# Nanobody variants against a DUF488 domain-containing protein

The target is a DUF488 domain-containing protein from Nitrospirota.

Target sequence: MRLITRSFDNIPPEDQGYTVYAISTTKPQRYRDVTILWLFVPTYDAQIEYNKTKDSNKLNERMITILKHRASAIEDWVKSNSNAKICLVCWENLASCHRKLVADAIREAGEKAGVSVIVDIG

Starting nanobody, numbered sequentially along the chain: QVQLVETGGGLVQPGGSLRLSCTASGFISSNQIITWYRQAPGKQRELVAVILGANGEKNYTDSVRGRFTISRDNTKNMVYLQMNSLKPEDTAVYYCNVDGSESWGQGTQVTVSS

All structures and outcomes described here are computed, and none comes from an experiment.

## Asn59Phe

Asn59Phe, in CDR2, gives higher predicted affinity than the starting design. The asparagine touches only the target's Tyr44, whereas the phenylalanine keeps that contact and also reaches target Thr25 and Trp38. A broad, nonpolar ring probably suits these aromatic neighbours better than a small amide does. This variant becomes the template, the best design so far, on which further changes are made and judged.

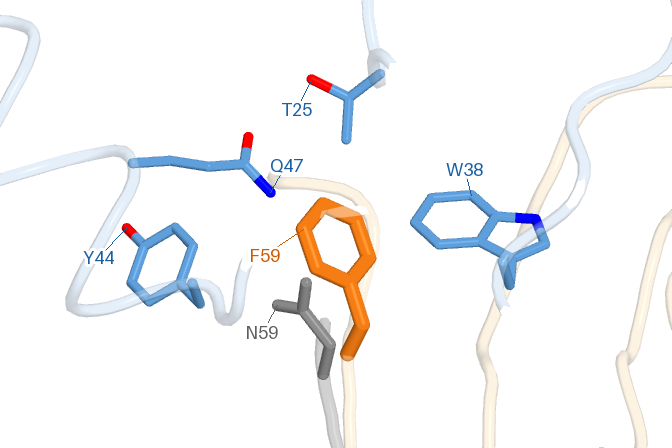
Asn59Phe beside target Thr25, Trp38, Tyr44 and Gln47, with the old side chain in gray, the new one in orange and target residues in blue. In every panel, a dashed line is a polar contact in that particular model; the text goes by what most predictions agree on, which may be fewer bonds.

## Ser101Thr

With Ser101Thr in CDR3, the modelled interface deteriorates sharply. Neither side chain makes lasting contact with the target, so the contacts offer no explanation. Ser101 stays.

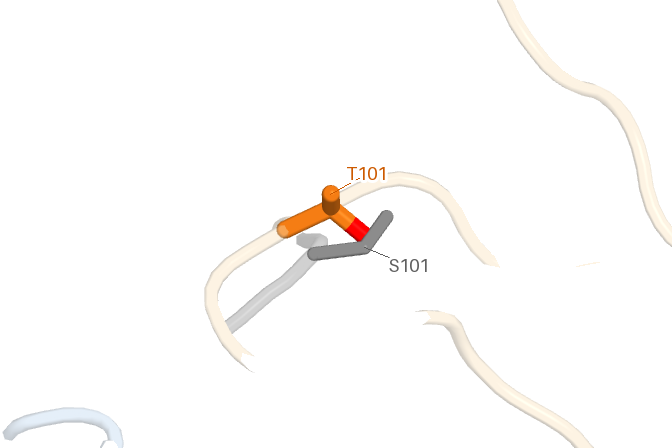
Ser101Thr, with no target residue near enough to be drawn.

## Phe59Ile

Phe59Ile is predicted to be strongly deleterious. The ring's contacts with target Thr25, Trp38 and Tyr44 give way to a complex that cannot be modelled reliably. Isoleucine is also hydrophobic, which suggests that the flat shape and reach of phenylalanine matter here. The template keeps Phe59.

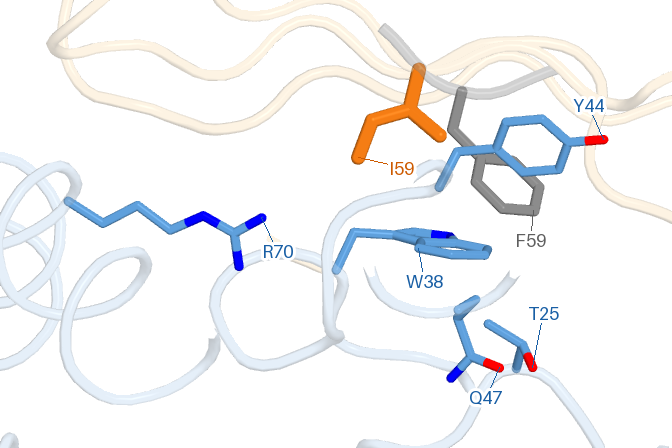
Phe59Ile among target Thr25, Trp38, Tyr44, Gln47 and Arg70.

## Ile33Val

Ile33Val, in CDR1, is predicted to boost binding. Isoleucine lies against target Trp38 and Leu39, while valine, one carbon smaller, touches only Leu39. Elsewhere, binder Glu57 loses target Thr43 and binder Phe59 loses target Thr25. Fewer contacts do not account for a gain, though the smaller side chain may relieve crowding against the target loop. Val33 joins the template.

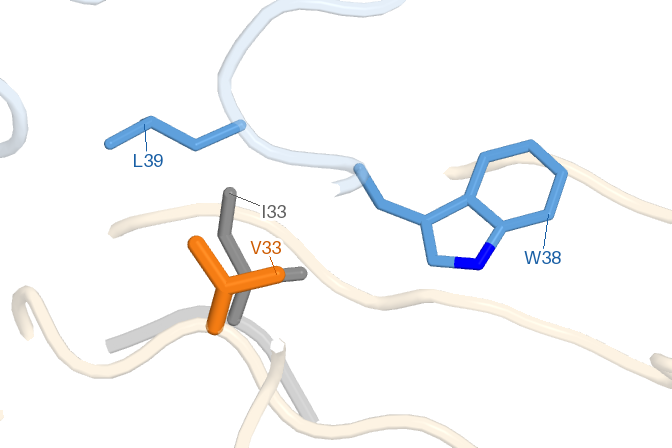
Ile33Val next to target Trp38 and Leu39.

## Val33Phe

Predicted affinity is much lower with Val33Phe. The ring keeps target Leu39 and extends to Arg70, and binder Arg65 gains a hydrogen bond to target Tyr44. However, binder Tyr37 loses its hydrogen bond to target Trp38, and binder Leu52 comes away from target Arg70. The added bulk appears to disturb neighbouring interactions, and Val33 is retained.

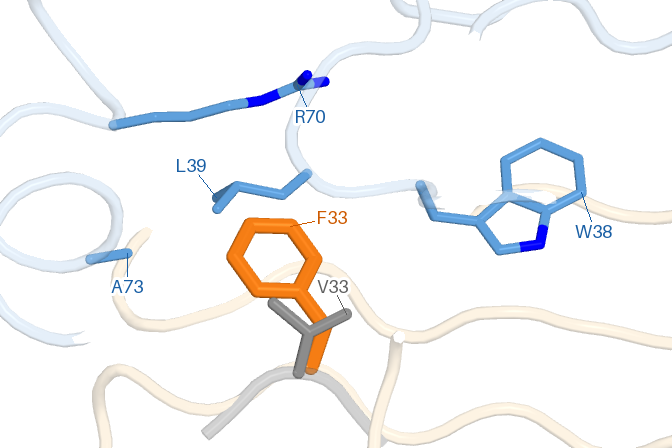
Val33Phe with target Trp38, Leu39, Arg70 and Ala73.

## Val33Leu

Val33Leu also makes the modelled interaction far weaker. Leucine touches both Trp38 and Leu39 of the target, just as the original isoleucine does, so regaining Trp38 is no benefit in itself. Valine, the smallest of the four residues tried here, fares best, which points to a tight space. It stays in the template.

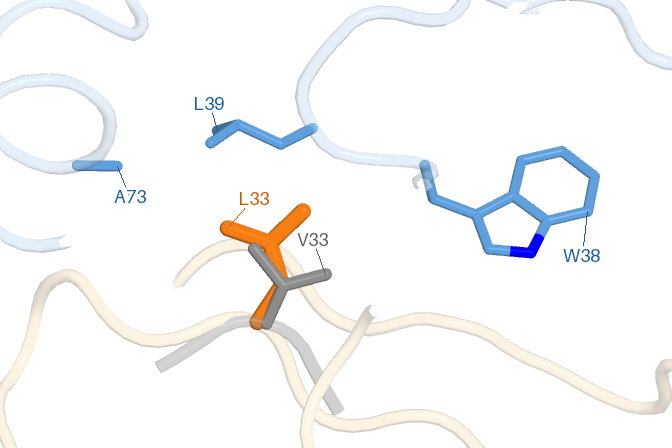
Val33Leu with target Trp38, Leu39 and Ala73.

## Glu57Tyr + Asp99Ile + Glu102Gln

Together, Glu57Tyr + Asp99Ile + Glu102Gln are predicted to diminish binding greatly, and the variant has no dependable binding mode. In the template, Glu57 of CDR2 forms a salt bridge with target Arg70. In CDR3, Asp99 rests against target Leu37 and Trp38 and hydrogen-bonds to the backbone of Trp38 and Leu39, while Glu102 hydrogen-bonds to target Thr35. Tyrosine cannot form the salt bridge, and an isoleucine side chain cannot hydrogen-bond, but the cost cannot be assigned to any one change. None is kept.

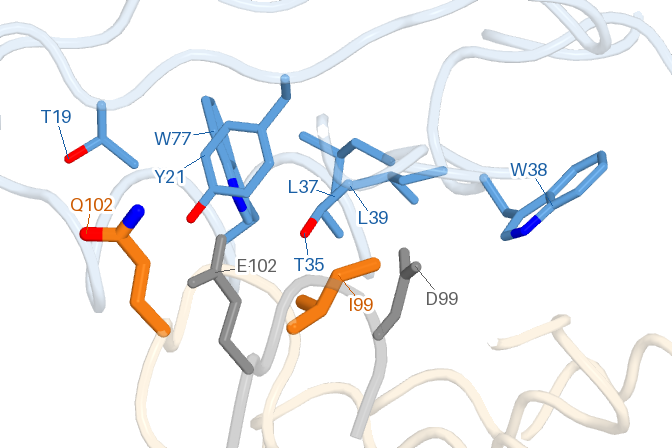
Asp99Ile and Glu102Gln with target Thr19, Tyr21, Thr35, Leu37, Trp38, Leu39 and Trp77.

## Leu52Pro + Glu57Asp + Gly100Ala

The modelled interface deteriorates badly with Leu52Pro + Glu57Asp + Gly100Ala, leaving the nanobody's placement uncertain. Leu52 and Glu57, both in CDR2, engage target Arg70 in the template, and Gly100 in CDR3 only grazes target Tyr21, Thr35, Ile36 and Leu37. Proline could distort CDR2, aspartate could be too short for the salt bridge, and alanine could restrict CDR3. These possibilities cannot be separated, and the template stands.

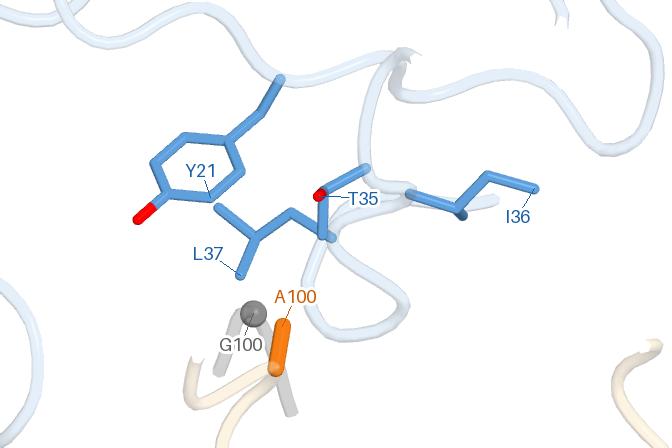
Gly100Ala near target Tyr21, Thr35, Ile36 and Leu37, with the variant laid onto the template's pose.

## Ser29Lys + Asn31Val + Asp99Ile

Ser29Lys + Asn31Val + Asp99Ile lowers predicted affinity steeply, with no trustworthy model of the complex. In the template's CDR1, Ser29 just brushes target Asp76, while Asn31 sits against Ser72, Ala73 and Asp76 of a target helix and hydrogen-bonds to Asp76. Valine gives up that polar group, and isoleucine again removes the side chain with which Asp99 bonds to the target backbone. Either loss could contribute, as could the lysine. All three changes are dropped.

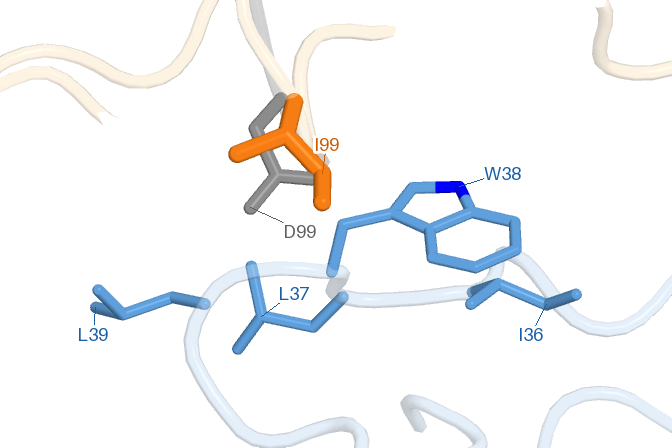
Asp99Ile by target Ile36, Leu37, Trp38 and Leu39, with the variant superposed on the template's pose.

## Gly100Met

Gly100Met alone is predicted to be highly deleterious. Glycine skims target Tyr21, Thr35, Ile36 and Leu37, and with methionine no convincing arrangement emerges. A flexible, nonpolar side chain apparently does not fit this spot with the rest of CDR3 as it is. The template is unchanged.

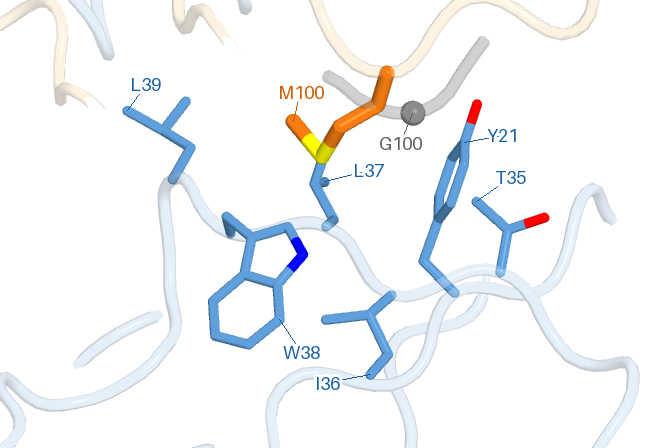
Gly100Met near target Tyr21, Thr35, Ile36, Leu37, Trp38 and Leu39, with the variant overlaid on the template's pose.

## Asp99Asn + Gly100Tyr + Ser101Thr

With Asp99Asn + Gly100Tyr + Ser101Thr, the modelled interaction gets stronger, and the nanobody shifts on the target. Residue 99 leaves the target's Leu37–Leu39 loop for the helical surface nearby. There Asn99 hydrogen-bonds to target Asp76 and Ser80, lies against Trp77 and Ser80, and uses its own backbone to bond with Trp77 and Asn81. A neutral amide can donate hydrogen bonds to Asp76, which would tend to repel an aspartate.

Tyr100 takes over at the loop. It nestles against target Tyr21, Thr35, Ile36 and Leu37 and hydrogen-bonds to the backbone of Ile36 and Trp38, while its own backbone bonds to Tyr21. Tyrosine offers a rigid ring with a polar tip, which methionine lacks. Thr101 now touches target Ser80, where the serine had no partner.

In the shift, binder Tyr37 and Leu47 gain target Thr35, and binder Leu52 gains target Trp38. Binder Tyr37 gives up its hydrogen bond to target Trp38, and binder Asn31 loses target Ala73 and its hydrogen bond to Asp76. No single change can take the credit, and since Ser101Thr alone is deleterious in the earlier model, they may depend on one another. All three enter the template.

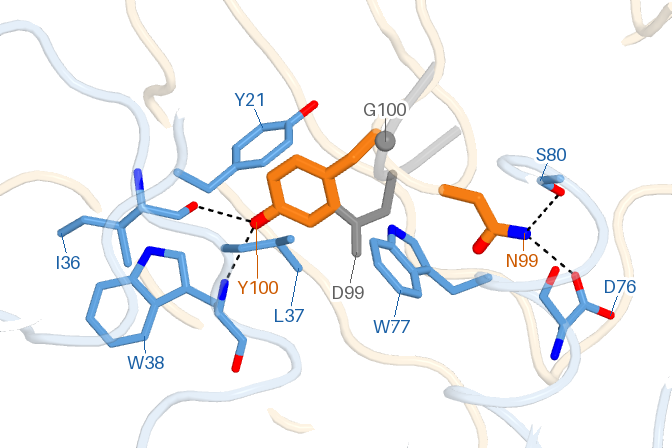
Asp99Asn and Gly100Tyr with target Tyr21, Ile36, Leu37, Trp38, Asp76, Trp77 and Ser80, the old binder laid onto the new pose.

## Leu52Arg

Leu52Arg is expected to diminish binding severely, and the complex is no longer well defined. Leucine contacts target Trp38, Leu39 and Arg70. Arginine would bring a positive charge into this largely nonpolar patch, right beside that of Arg70, which is a plausible reason for the loss. Leu52 remains.

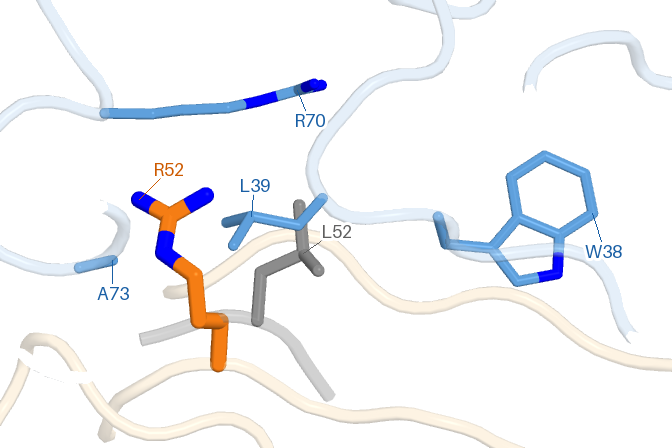
Leu52Arg by target Trp38, Leu39, Arg70 and Ala73, with the variant laid onto the template's pose.

## Glu102Thr

Glu102Thr leaves predicted affinity far lower. In the shifted pose, Glu102 hydrogen-bonds to Thr19 on a target strand, whereas threonine finds no lasting partner. It is probably too short to span the gap, although the lost charge may matter too. The template keeps Glu102.

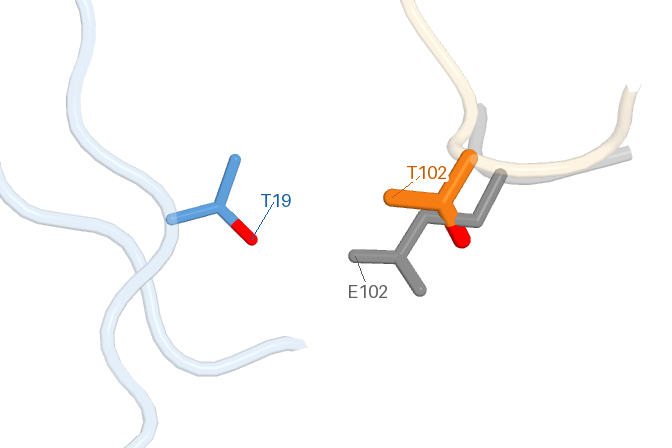
Glu102Thr and target Thr19.

## Gln32Ala + Asn99Gln + Glu102Asp

The modelled interaction gets weaker with Gln32Ala + Asn99Gln + Glu102Asp. None of the new residues holds a stable contact, so Gln32's light touch on target Asp76, Asn99's bonds along the target helix and Glu102's bond to target Thr19 all disappear. Binder Asn31 trades target Ser72 for Ala73 and a hydrogen bond to Asp76, and binder Leu47 gains target Trp38. Binder Val33 and Tyr37 lose target Leu39 and Thr35, respectively.

The changes at 99 and 102 preserve the functional group but alter its reach, so length may matter, although neither is tested alone. The variant is set aside.

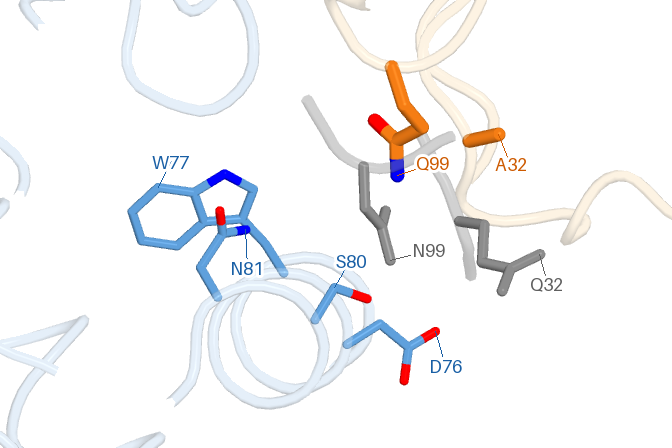
Asn99Gln and Gln32Ala with target Asp76, Trp77, Ser80 and Asn81.

## Asn99Lys

Asn99Lys is predicted to be very deleterious and yields no reliable complex. Lysine might seem a natural partner for target Asp76, but asparagine also engages Trp77, Ser80 and Asn81 at close range. A long, charged side chain probably cannot reproduce that compact network, in keeping with the contacts lost by glutamine. Asn99 stays.

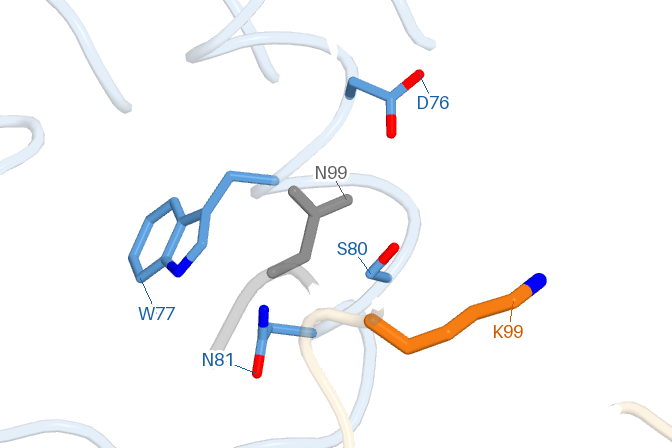
Asn99Lys against target Asp76, Trp77, Ser80 and Asn81, with the variant superposed on the template's pose.

## Asn31Thr

Asn31Thr is predicted to be essentially neutral. Both side chains lie against target Ser72 and Asp76, and the hydrogen bond simply moves from Ser72 to Asp76. Either small polar residue seems to serve, and the template keeps Asn31.

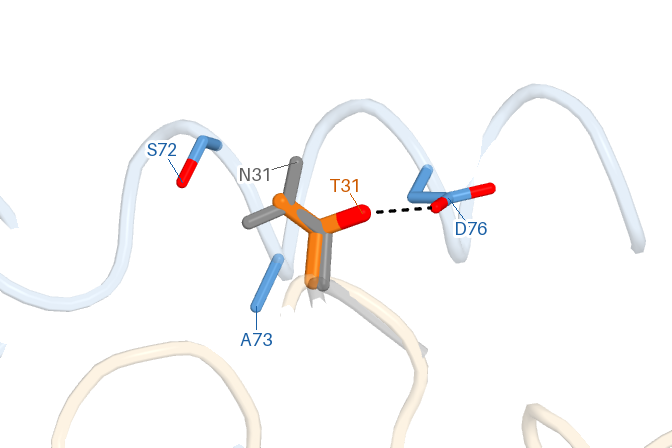
Asn31Thr beside target Ser72, Ala73 and Asp76.

## Gln32Ala + Ile34Met + Ala54Ser

The modelled interface improves with Gln32Ala + Ile34Met + Ala54Ser. In CDR1, residue 32 grazes target Asp76 both before and after, and residue 34 has no persistent target contact in either form. In CDR2, Ala54 brushes target His69 and Ser72, and Ser54 only Ser72. Binder Leu52 loses target Trp38, and binder Asn55 loses target His69.

These contacts do not explain the gain, which could come from how the loops are supported within the nanobody. The three changes are carried forward together, with no way to rank their contributions.

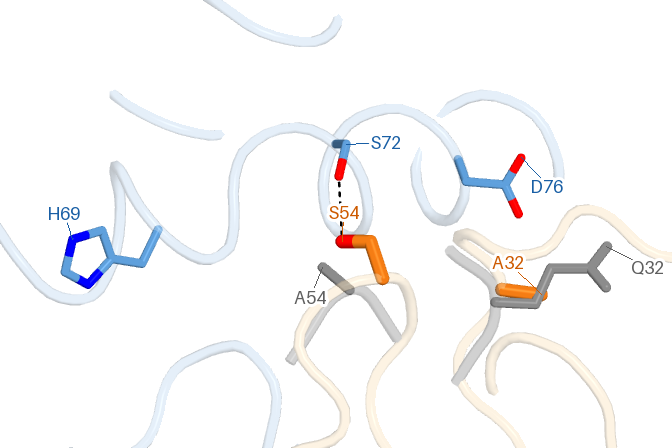
Ala54Ser and Gln32Ala with target His69, Ser72 and Asp76.

## Leu52Arg + Phe59Leu + Tyr100Lys

Predicted affinity is far lower for Leu52Arg + Phe59Leu + Tyr100Lys, and the binding mode is unresolved. In the template, Leu52 meets target Leu39 and Arg70, Phe59 meets target Trp38 and Tyr44, and Tyr100 sits against target Tyr21, Thr35 and Leu37 while bonding to the loop backbone. Leu52Arg is already strongly deleterious by itself in the earlier prediction, so the added cost of removing the two rings is unknown. The changes are discarded.

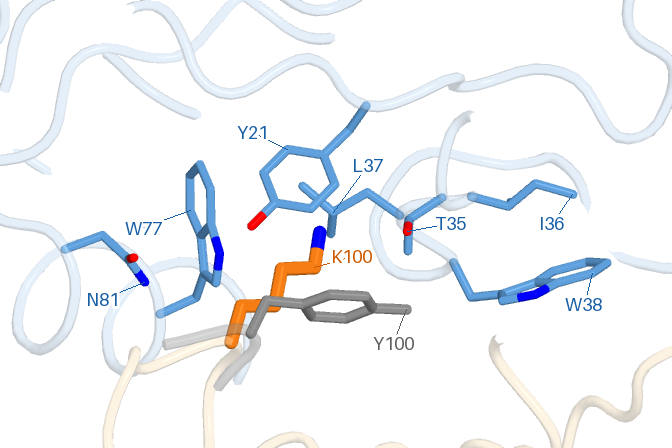
Tyr100Lys among target Tyr21, Thr35, Ile36, Leu37, Trp38, Trp77 and Asn81, with the variant overlaid on the template's pose.

## The final design and what the target favors

The best design overall carries Gln32Ala + Ile33Val + Ile34Met + Ala54Ser + Asn59Phe + Asp99Asn + Gly100Tyr + Ser101Thr. Its predicted affinity is far higher than that of the starting nanobody, and its interface is modelled with confidence.

Final sequence: QVQLVETGGGLVQPGGSLRLSCTASGFISSNAVMTWYRQAPGKQRELVAVILGSNGEKFYTDSVRGRFTISRDNTKNMVYLQMNSLKPEDTAVYYCNVNYTESWGQGTQVTVSS

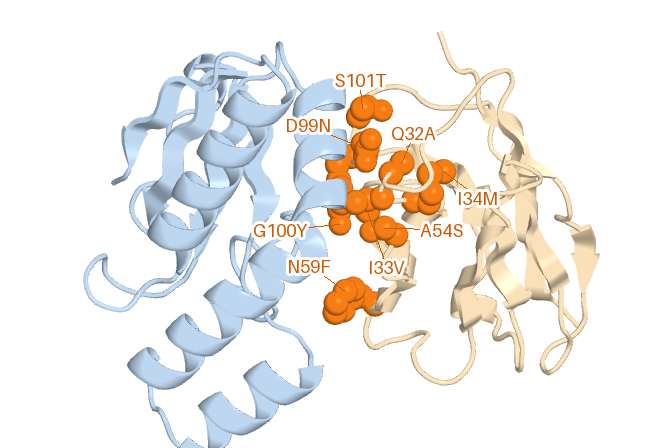
The whole final complex, with the target in pale blue, the binder in pale orange and the side chains that differ from the start as orange spheres.

The predictions favor a binder that holds both the target's Thr35–Leu39 loop and the helical surface from Arg70 to Asn81. In CDR3, they favor a short, neutral amide at 99 for target Asp76 and Ser80, together with a tyrosine at 100 that contacts target Tyr21 and bonds to the loop backbone. These come as a set with Thr101, beside target Ser80. Glutamate is preferred to threonine at 102, although its bond to target Thr19 is not a steady feature of the final model.

In CDR2, the models favor an aromatic ring at 59 against target Trp38 and Tyr44, and a nonpolar leucine at 52 against target Leu39 and Arg70. Glu57 supplies a salt bridge to Arg70, though it is never changed alone. In CDR1, position 33 does best with the small valine against target Leu39, and position 31 accepts asparagine or threonine near target Ser72 and Asp76. Binder Val50 adds contact with target Trp38, while framework Tyr37 and Leu47 meet target Thr35, and framework Tyr60 and Arg65 meet target Tyr44.

The predictions argue against anything larger than valine at 33, isoleucine in place of the ring at 59, and long, positively charged side chains at 52 or 99. They also disfavor Gly100Met or Ser101Thr as lone changes to the original CDR3.